# Nanobody design against a Cytophagales SnoaL-like domain-containing protein

Target sequence: MTTQEVATQWAEYCRTGQMDKAQQELYSKDCVSLEMEGAQGFPQRVEGIEGIAEKGRQWEGMVEEFHGVEIEGPIVAGNHFTATMKMDITMKGQPRGIDEEIALYRVENGKIVSEQFFYAV

Starting nanobody, numbered sequentially along the chain: QVQLVESGGGLVQAGGSLRLSCTASGYTKGLFVMAWYRQAPGKERELVAAISNLQDTAYADSVKGRFTISRDNTKNTVSLQMDSLKPEDTAVYYCNAGKSMFSSSPEYNFWGQGTQVTVSS

Folding the sequences together gives this model.
Amino acid sequence: MTTQEVATQWAEYCRTGQMDKAQQELYSKDCVSLEMEGAQGFPQRVEGIEGIAEKGRQWEGMVEEFHGVEIEGPIVAGNHFTATMKMDITMKGQPRGIDEEIALYRVENGKIVSEQFFYAV
Amino acid sequence: QVQLVESGGGLVQAGGSLRLSCTASGYTKGLFVMAWYRQAPGKERELVAAISNLQDTAYADSVKGRFTISRDNTKNTVSLQMDSLKPEDTAVYYCNAGKSMFSSSPEYNFWGQGTQVTVSS
């Protein structure tokens, strides 16, 4: 798969609630997940698809209600792609709000080898 | 806490059509995605089509151009129009609804009991 094909398939899975399928099909087993320095609630670096899946389950457990997601992009450059994600979400114990982030992905040999997220802290 | 009831399965000759329907009831607040999966004997369950609360859709390659998923958010009903049916479409079709960006967590994903579709030559 080309980087553009990976990005297109990733966006389809994200928009239709299939992020675990994206991780199964599009991610390298050794993929690295990166959060911003100083972010709370999750490790700055997680290595491997099993750790990434566990992070997703932990995030799910913090959600009261997920109202939807809007994805802009993806925008592809070389072996990277990026998108914005606007999640309309009610976290447990919090009011409903919009969580907005930039997601950046690196692709090698047709697989996502890193994911990195940027958001307001 | 979400119950899904499928209908519309049956026996049909190759080249024919069927329409599956599924209605969600119970605590239906926050249904992000509704989907149809299928499982043929001896095979893994596979996604057939998905539709989000924003009407974004995804289809398995094997059904593109033949199947159409649709969703009524006010009635929490998802339908699958299946045209140009082939014997390889024979399977139990399962309704799925999810309250998450992930499809695998049992706390946030709900399944119907399934409806048999049999396509004879």
């Amino acid at each position: 798969m080309t980087t553009q094909e990976v990005a297109t398939q990733w966006a389809e899975y994200c928009r239709t609630g299939q992020m675990d399928k994206a991780q199964q099909e599009l991610y390298s087993k050794d993929c690295v997940s990166l959060e911003m320095e100083g972010a709370q609630g999750f490790p700055q670096r997680v290595e491997g698809i099993e750790g990434i899946a566990e992070k997703g389950r932990q995030w799910e457990g913090m959600v009261e209600e997920f109202h939807g997601v809007e994805i802009e992009g993806p925008i592809v450059a070389g072996n990277h792609f990026t998108a914005t994600m606007k999640m309309d979400i009610t976290m447990k114990g919090q009011p409903r709000g919009i969580d907005e982030e930039i997601a950046l992905y690196r692709v090698e040999n047709g697989k996502i080898v890193s994911e990195q997220f940027f958001y307001a802290v | 806490q979400v119950q899904l009831v499928e209908s519309g399965g049956g026996l049909v000759q190759a080249g024919g059509s069927l329409r599956l329907s599924c209605t969600a009831s119970g605590y239906t607040k926050g249904l992000f995605v509704m989907a149809w999966y299928r499982q043929a004997p001896g095979k893994e369950r596979e996604l057939v089509a998905a539709i989000s609360n924003l009407q974004d859709t995804a289809y398995a390659d094997s059904v593109k151009g033949r199947f159409t998923i649709s969703r009524d958010n006010t009635k929490n009903t998802v339908s699958l129009q299946m045209d140009s049916l082939k014997p390889e479409d024979t399977a139990v079709y399962y309704c799925n609804a999810g309250k998450s960006m992930f499809s695998s967590s049992p706390e946030y994903n709900f399944w119907g009991q399934g409806t048999q579709v049999t396509v004879s030559s």

Every structure and binding outcome here comes from computation rather than measurement.

## Round 1

The nanobody receives Leu54→Asp in CDR2 and Ser103→Asp in CDR3. Leu54 grazes target Val69 and Glu70, while Ser103 hydrogen-bonds to target Asp20 through both backbone and side chain.

Predicted binding is greatly reduced, and the starting design remains the parent sequence. No reliable pose emerges. Both mutations put negative charge near an acidic target residue, so repulsion at either site could be responsible.

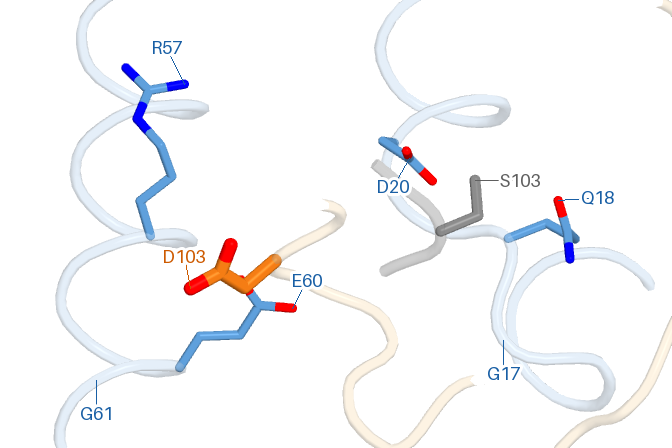
Ser103→Asp overlaid on the parent pose, with the old side chain gray, the new one orange, and target residues including Gln18 and Asp20 blue. Each close-up shows one of several predicted models, with close polar atoms joined by dashes; only those that persist from model to model count as bonds in the text.

## Round 2

Val33→Asn changes a CDR1 residue resting on target Thr16. Phe102→Arg replaces a CDR3 ring lying among target Met19, Asp20, Gly56, Trp59 and Glu60.

The pair sharply reduces predicted binding and is dropped. The complex cannot be modelled with confidence. Despite the acids nearby, arginine probably substitutes poorly for a ring against methionine and tryptophan, though Asn33 may also contribute.

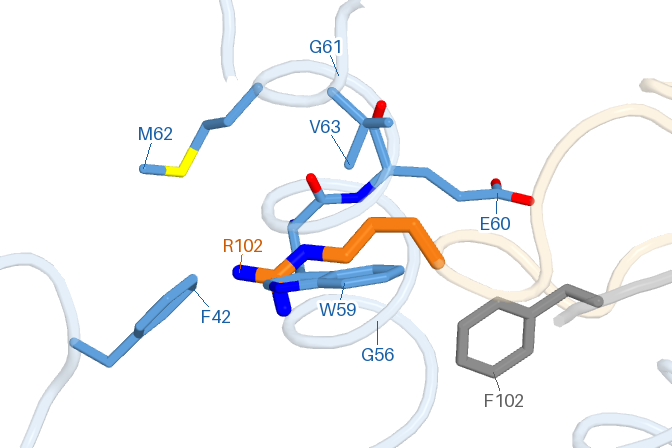
Phe102→Arg overlaid on the parent pose, with target Gly56, Trp59 and Glu60.

## Round 3

Asn53→Tyr in CDR2 accompanies Ser103→Phe. Asn53 hydrogen-bonds to the backbone of target His67, on a strand, and Ser103 to target Asp20.

Predicted binding is much reduced, so the parent sequence stays. The variant has no dependable pose. Two compact hydrogen-bonding residues become bulky rings, and either site may lack the room.

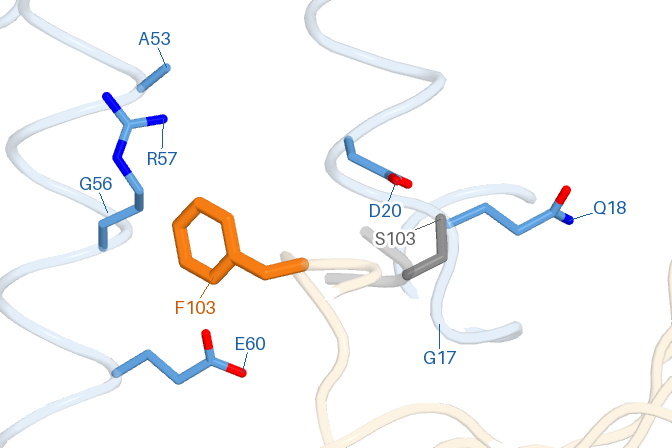
Ser103→Phe with target Gly17, Gln18, Asp20 and Arg57.

## Round 4

The mutations are Gly30→Asn in CDR1 and Ser105→Lys in CDR3. Gly30 only brushes target Glu65 and Phe66, and Ser105 is just within reach of target Glu60.

With predicted binding essentially unchanged, neither is kept. Asn30 hydrogen-bonds to target His67, Lys105 lies against Glu60, and nanobody Leu54 meets target Glu70. However, framework residues Tyr37 and Leu47 leave target Gln18, and nanobody Phe102 loses target Gly56. Gains and losses may cancel.

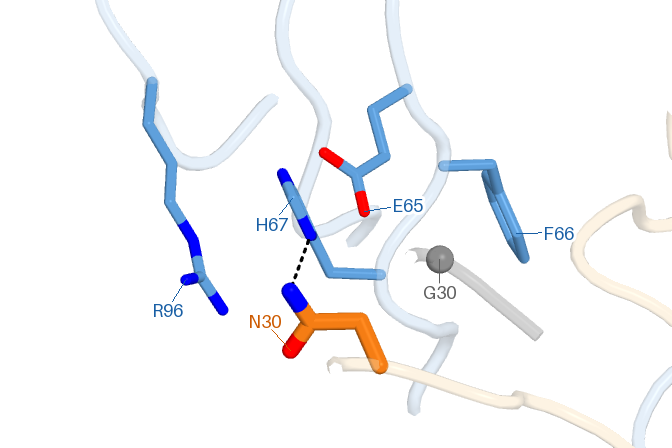
Gly30→Asn with target Glu65, Phe66 and His67.

## Round 5

Ser52→Ile and Tyr59→Ser both fall in CDR2, where the original residues make faint contact with target Arg15 and Glu12, respectively.

Predicted binding is reduced and the pair is discarded. Ile52 presses on Arg15, Ser59 has no lasting contact, and the pose shifts. Nanobody Leu47 moves from target Gln18 to Thr16, Asn53 loses its bond to target His67, and Asp56 leaves Arg15. The new packing seems not to repay this displacement.

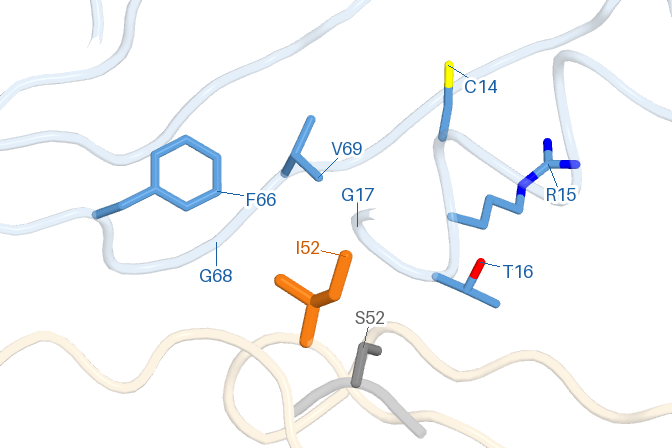
Ser52→Ile with target Arg15, Thr16 and Gly17.

## Round 6

CDR3 takes Ser100→Pro and Ser104→Gly. The two serines hydrogen-bond to target Glu60 and Asp20, respectively, on separate helices.

The result is reduced predicted binding, and the parent sequence stands. The nanobody adopts a different pose, with Pro100 skimming target Met91 and Gln94 and Gly104 making no steady contact. Removing both hydroxyls probably loosens the loop's hold, and proline may also distort it.

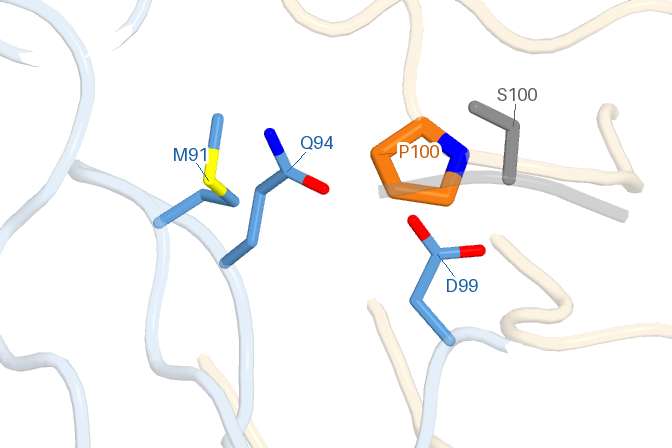
Ser100→Pro with target Met91 and Gln94, the earlier nanobody overlaid on the new pose.

## Round 7

Thr57→Leu in CDR2 is paired with Ser100→Asn. Thr57 lightly touches target Glu12 and Thr16, while Ser100 bonds to and rests against target Glu60.

Predicted binding is reduced, and neither mutation carries forward. Asn100 keeps the hydrogen bond, but Leu57 finds no stable partner and the pose shifts. Nanobody Ala58 loses Glu12 and Thr16, which Leu47 takes up as it leaves target Gln18. Either larger side chain could be unseating the nanobody.

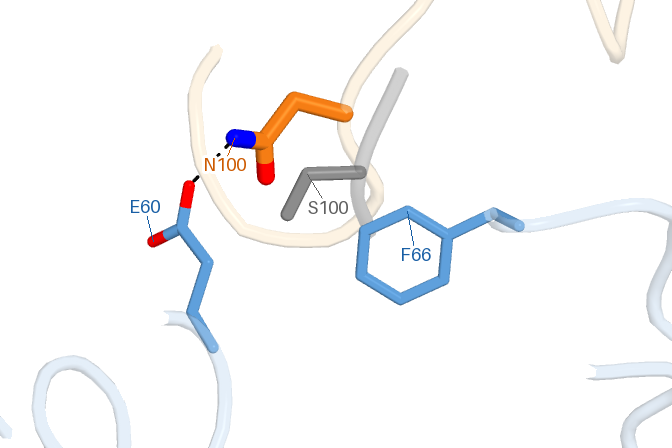
Ser100→Asn with target Glu60 and Phe66.

## Round 8

This round combines Phe102→Gln and Ser105→Arg. Phe102 fills the patch around target Met19 and Trp59, whereas Ser105 hardly reaches target Glu60.

A large reduction in predicted binding rules the pair out. No trustworthy pose is found. As in round 2, a polar side chain replaces the ring, suggesting that its hydrophobic packing matters, although Arg105 is not tested separately.

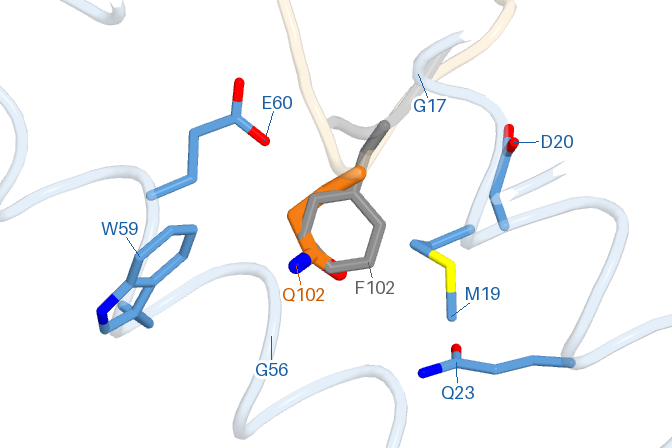
Phe102→Gln with target Met19, Asp20, Trp59 and Glu60.

## Round 9

Thr57→Ser trims a residue marginally touching target Glu12 and Thr16. Tyr108→Lys replaces a CDR3 ring that lies on target Glu60 and hydrogen-bonds to its backbone.

Predicted binding is about the same, and the parent sequence is retained. Ser57 keeps the light contacts. Lys108 forms a salt bridge with Glu60 and bonds to the backbones of target Glu60 and Val63, while nanobody Phe102 loses target Gly56. The exposed charge pair may merely make up for the ring's packing.

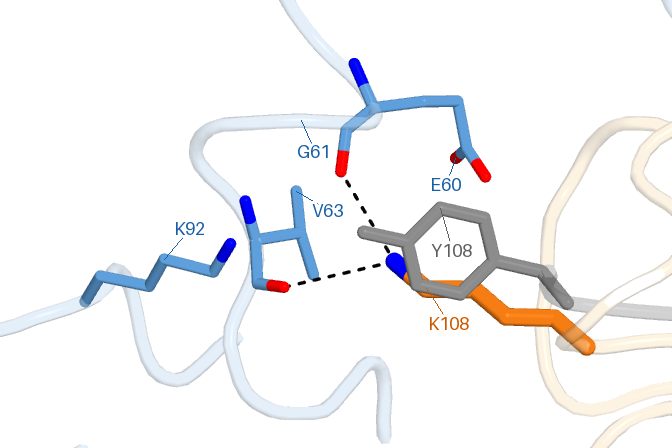
Tyr108→Lys with target Glu60, Gly61 and Val63.

## Round 10

Phe32→Met in CDR1 joins Phe102→Arg. Phe32 sits against target Gly17, Phe66, Gly68 and Val69, and Phe102 against the Met19 and Trp59 patch.

Predicted binding is heavily reduced, so both are rejected. The prediction yields no credible pose. Every variant lacking Phe102 fares this way, which leaves the separate effect of Met32 unknown.

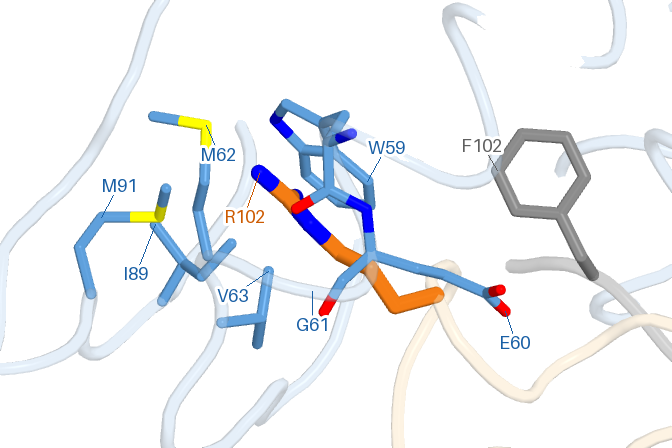
Phe102→Arg overlaid on the parent pose, with target Trp59, Glu60 and Val63.

## Round 11

Ser105→Asn is the only mutation. The serine sits at the edge of the interface, scarcely touching target Glu60.

Predicted binding is greatly improved, and this variant becomes the parent sequence. Asn105 hydrogen-bonds to Glu60 and packs against it, although framework Tyr37 and Leu47 lose target Gln18. The amide probably has the right reach and geometry for the carboxylate. Lysine here, alongside Asn30, made contact without that bond.

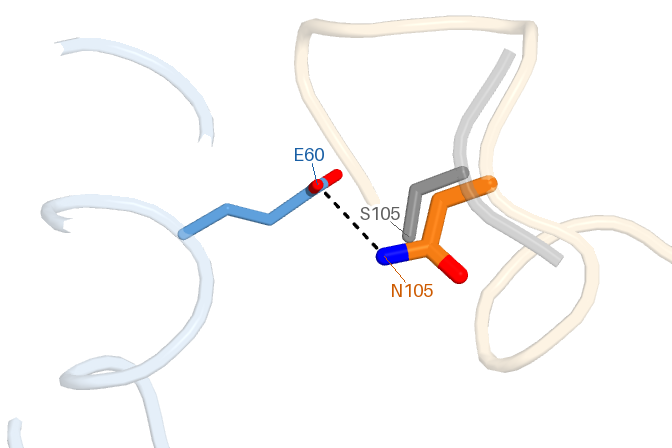
Ser105→Asn with target Glu60.

## Round 12

Gly98→Asn and Met101→Leu both alter CDR3. Gly98 has no consistent contact. Met101 pairs its backbone with those of target Gln18 and Met19, and its side chain touches target Met19, Phe66 and Met87.

The pair improves predicted binding and enters the parent sequence. Asn98 bonds to the backbone of target Gly17. Leu101 preserves the backbone pairing and trades Met87 for target Trp59 and Val69. The added bond, a better fit of branched leucine in this hydrophobic pocket, or both could explain the gain.

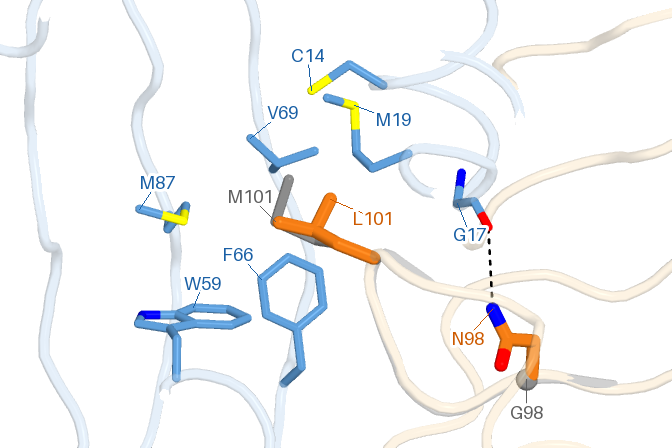
Met101→Leu and Gly98→Asn with target Gly17, Met19, Trp59, Phe66 and Val69.

## Round 13

Ser100→Lys is tried alone, replacing a hydroxyl that hydrogen-bonds to target Glu60.

Predicted binding is drastically reduced, and Ser100 stays. No convincing pose remains. Lysine complements the glutamate's charge, but it is probably too long for this position.

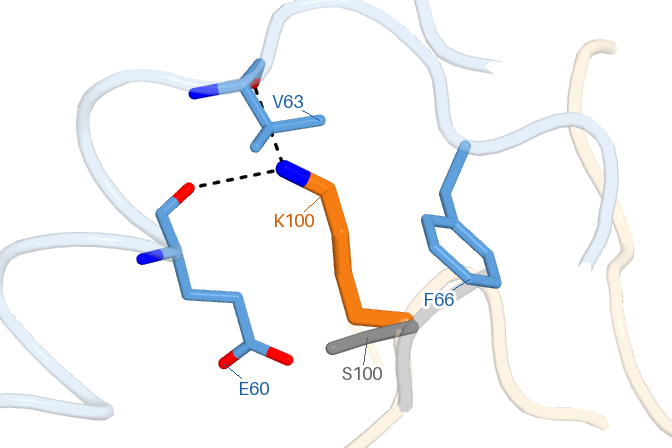
Ser100→Lys with target Glu60, Val63 and Phe66.

## Round 14

Asn53→Tyr is combined with Leu101→Val. Asn53 bonds to the backbone of target His67, and Leu101 contacts target Met19, Trp59, Phe66 and Val69.

This combination greatly reduces predicted binding and is set aside. Tyr53 only grazes His67. Val101 retains the backbone pairing but no longer reaches Val69, and nanobody Asn98 loses its bond to target Gly17. An underfilled pocket and the missing hydrogen bonds are plausible causes.

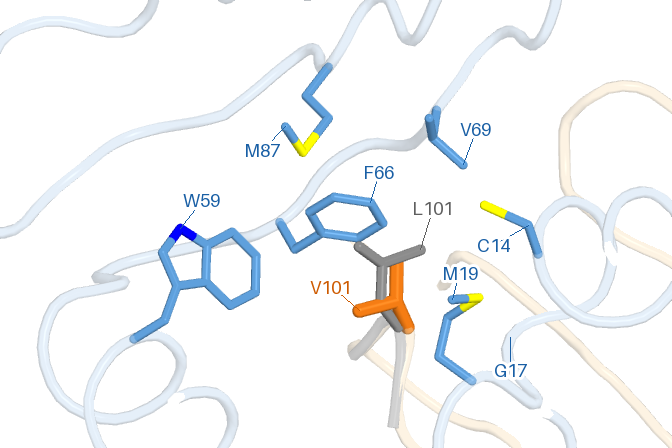
Leu101→Val with target Met19, Trp59, Phe66 and Val69.

## Round 15

The single mutation Ser100→Gln exchanges the hydroxyl bonded to target Glu60 for a longer amide.

Predicted binding is reduced by a wide margin, leaving the parent sequence in place. Gln100 lies against target Val63 instead of bonding to Glu60. Nanobody Asn98 loses its bond to target Gly17, and Tyr108 stops packing on Glu60. Together with the proline, asparagine and lysine variants, this suggests that the site needs a very small hydrogen-bond donor.

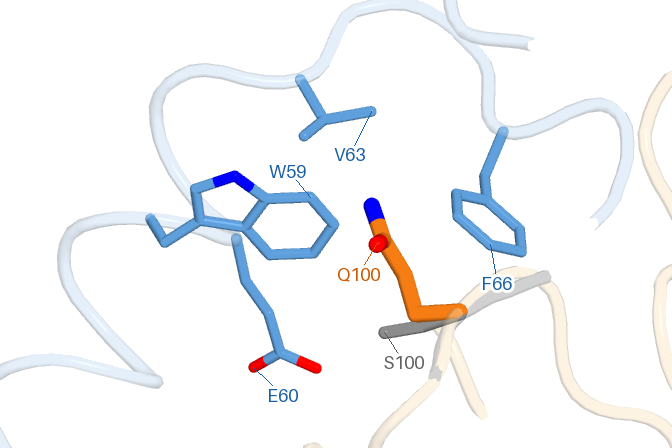
Ser100→Gln with target Glu60, Val63 and Phe66.

## Round 16

Ser103→Gly and Ser104→Asp replace neighboring serines, each bonded to target Asp20 through backbone and side chain.

Predicted binding is improved, and both mutations join the parent sequence. Gly103 keeps the backbone bond to Asp20 and adds one to the backbone of target Gly17. Nanobody Tyr108 regains a bond to the backbone of target Glu60. Glycine may let the loop settle closer. Asp104 rests against the like-charged Asp20, so it may be tolerated rather than helpful, but the two mutations are not separated.

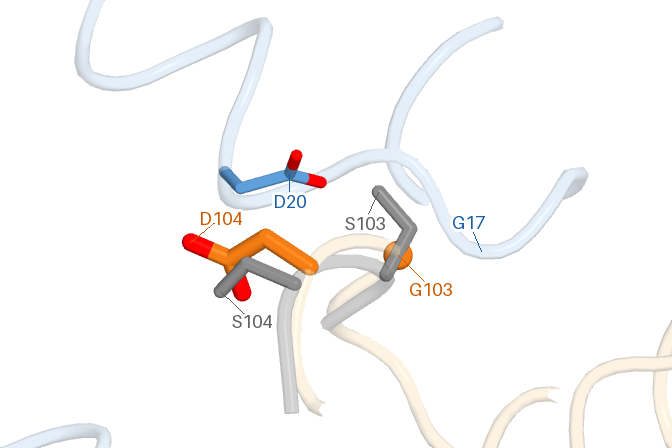
Ser103→Gly and Ser104→Asp with target Gly17 and Asp20.

## Round 17

The mutations are Gly30→Tyr and Tyr108→Phe. Gly30 is barely in contact with target Glu65 and Phe66, while Tyr108 lies on target Glu60 and bonds to its backbone.

Reduced predicted binding means that neither is adopted. Phe108 keeps the packing but lacks the hydroxyl for the bond. Tyr30 settles against target Glu65 and His67, and Glu65 exchanges a hydrogen bond from nanobody Tyr27 for a salt bridge with nanobody Lys99. The lost hydrogen bonds may outweigh the new contacts.

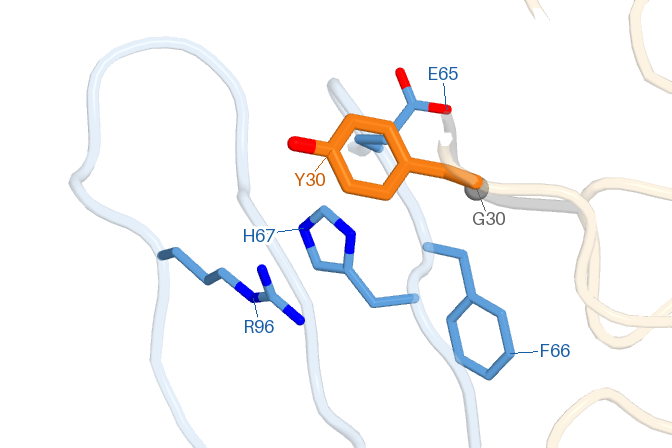
Gly30→Tyr with target Glu65, Phe66 and His67.

## Round 18

Ala50→Leu in CDR2 comes with Gly103→Asp. Ala50 just reaches target Thr16, and the Gly103 backbone bonds to target Gly17 and Asp20.

Predicted binding is strongly reduced, and the parent sequence is kept. Leu50 packs against target Thr16 and Gln18, while nanobody Ala58 loses Thr16. Asp103 retains the backbone bond to Asp20 but brings its own negative charge close by. Neither it nor nanobody Asn98 bonds to Gly17. Repulsion would fit round 1 as well, though crowding by Leu50 may contribute.

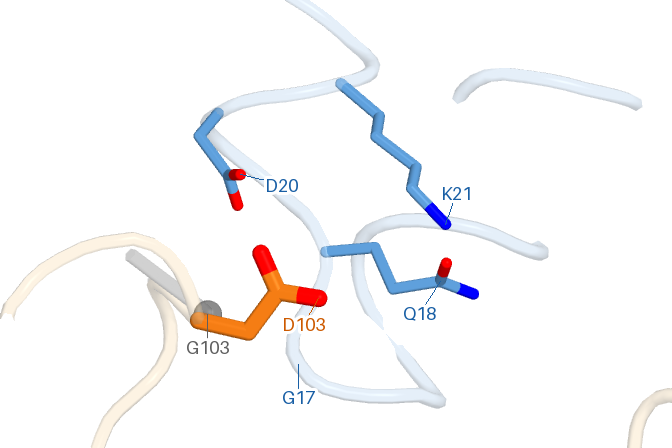
Gly103→Asp with target Gly17, Gln18, Asp20 and Lys21.

## Final design

The best design is the round 16 variant, carrying Gly98→Asn, Met101→Leu, Ser103→Gly, Ser104→Asp and Ser105→Asn, all in CDR3. Its interface is confidently modelled, and its predicted binding is greatly improved over the start.

Final sequence: QVQLVESGGGLVQAGGSLRLSCTASGYTKGLFVMAWYRQAPGKERELVAAISNLQDTAYADSVKGRFTISRDNTKNTVSLQMDSLKPEDTAVYYCNANKSLFGDNPEYNFWGQGTQVTVSS

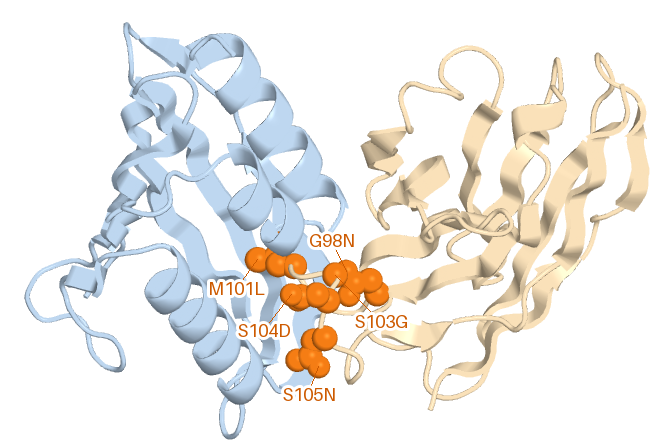
The final complex, with the target pale blue, the nanobody pale orange, and side chains that differ from the start as orange spheres.

## What the predictions favor

The predictions favor a hydrophobic pair in CDR3, with leucine at 101 against target Met19, Trp59, Phe66 and Val69, and phenylalanine at 102 between Met19 and Trp59. Around it, nanobody Asn98 and the backbones of Leu101 and Gly103 hydrogen-bond to the target backbone from Gly17 to Met19.

Target Glu60 is well served by neutral donors of the right length: serine at 100, asparagine at 105 and tyrosine at 108. Asn105 is the only gain traced to a single mutation. Outside CDR3, the preferred design keeps Phe32 against the target's Phe66 to Val69 strand, Asn53 bonded to the His67 backbone, and Tyr27 bonded to Glu65.

The predictions argue most directly against lengthening Ser100. Paired mutations also caution against polar residues at 102, valine at 101, tyrosine at 53, acid or bulk at 103, and larger hydrophobic residues at 50, 52 and 57. Although the target surface is acidic, no variant with an added lysine or arginine improves predicted binding, so fit and hydrogen-bond geometry appear to matter more than opposite charge.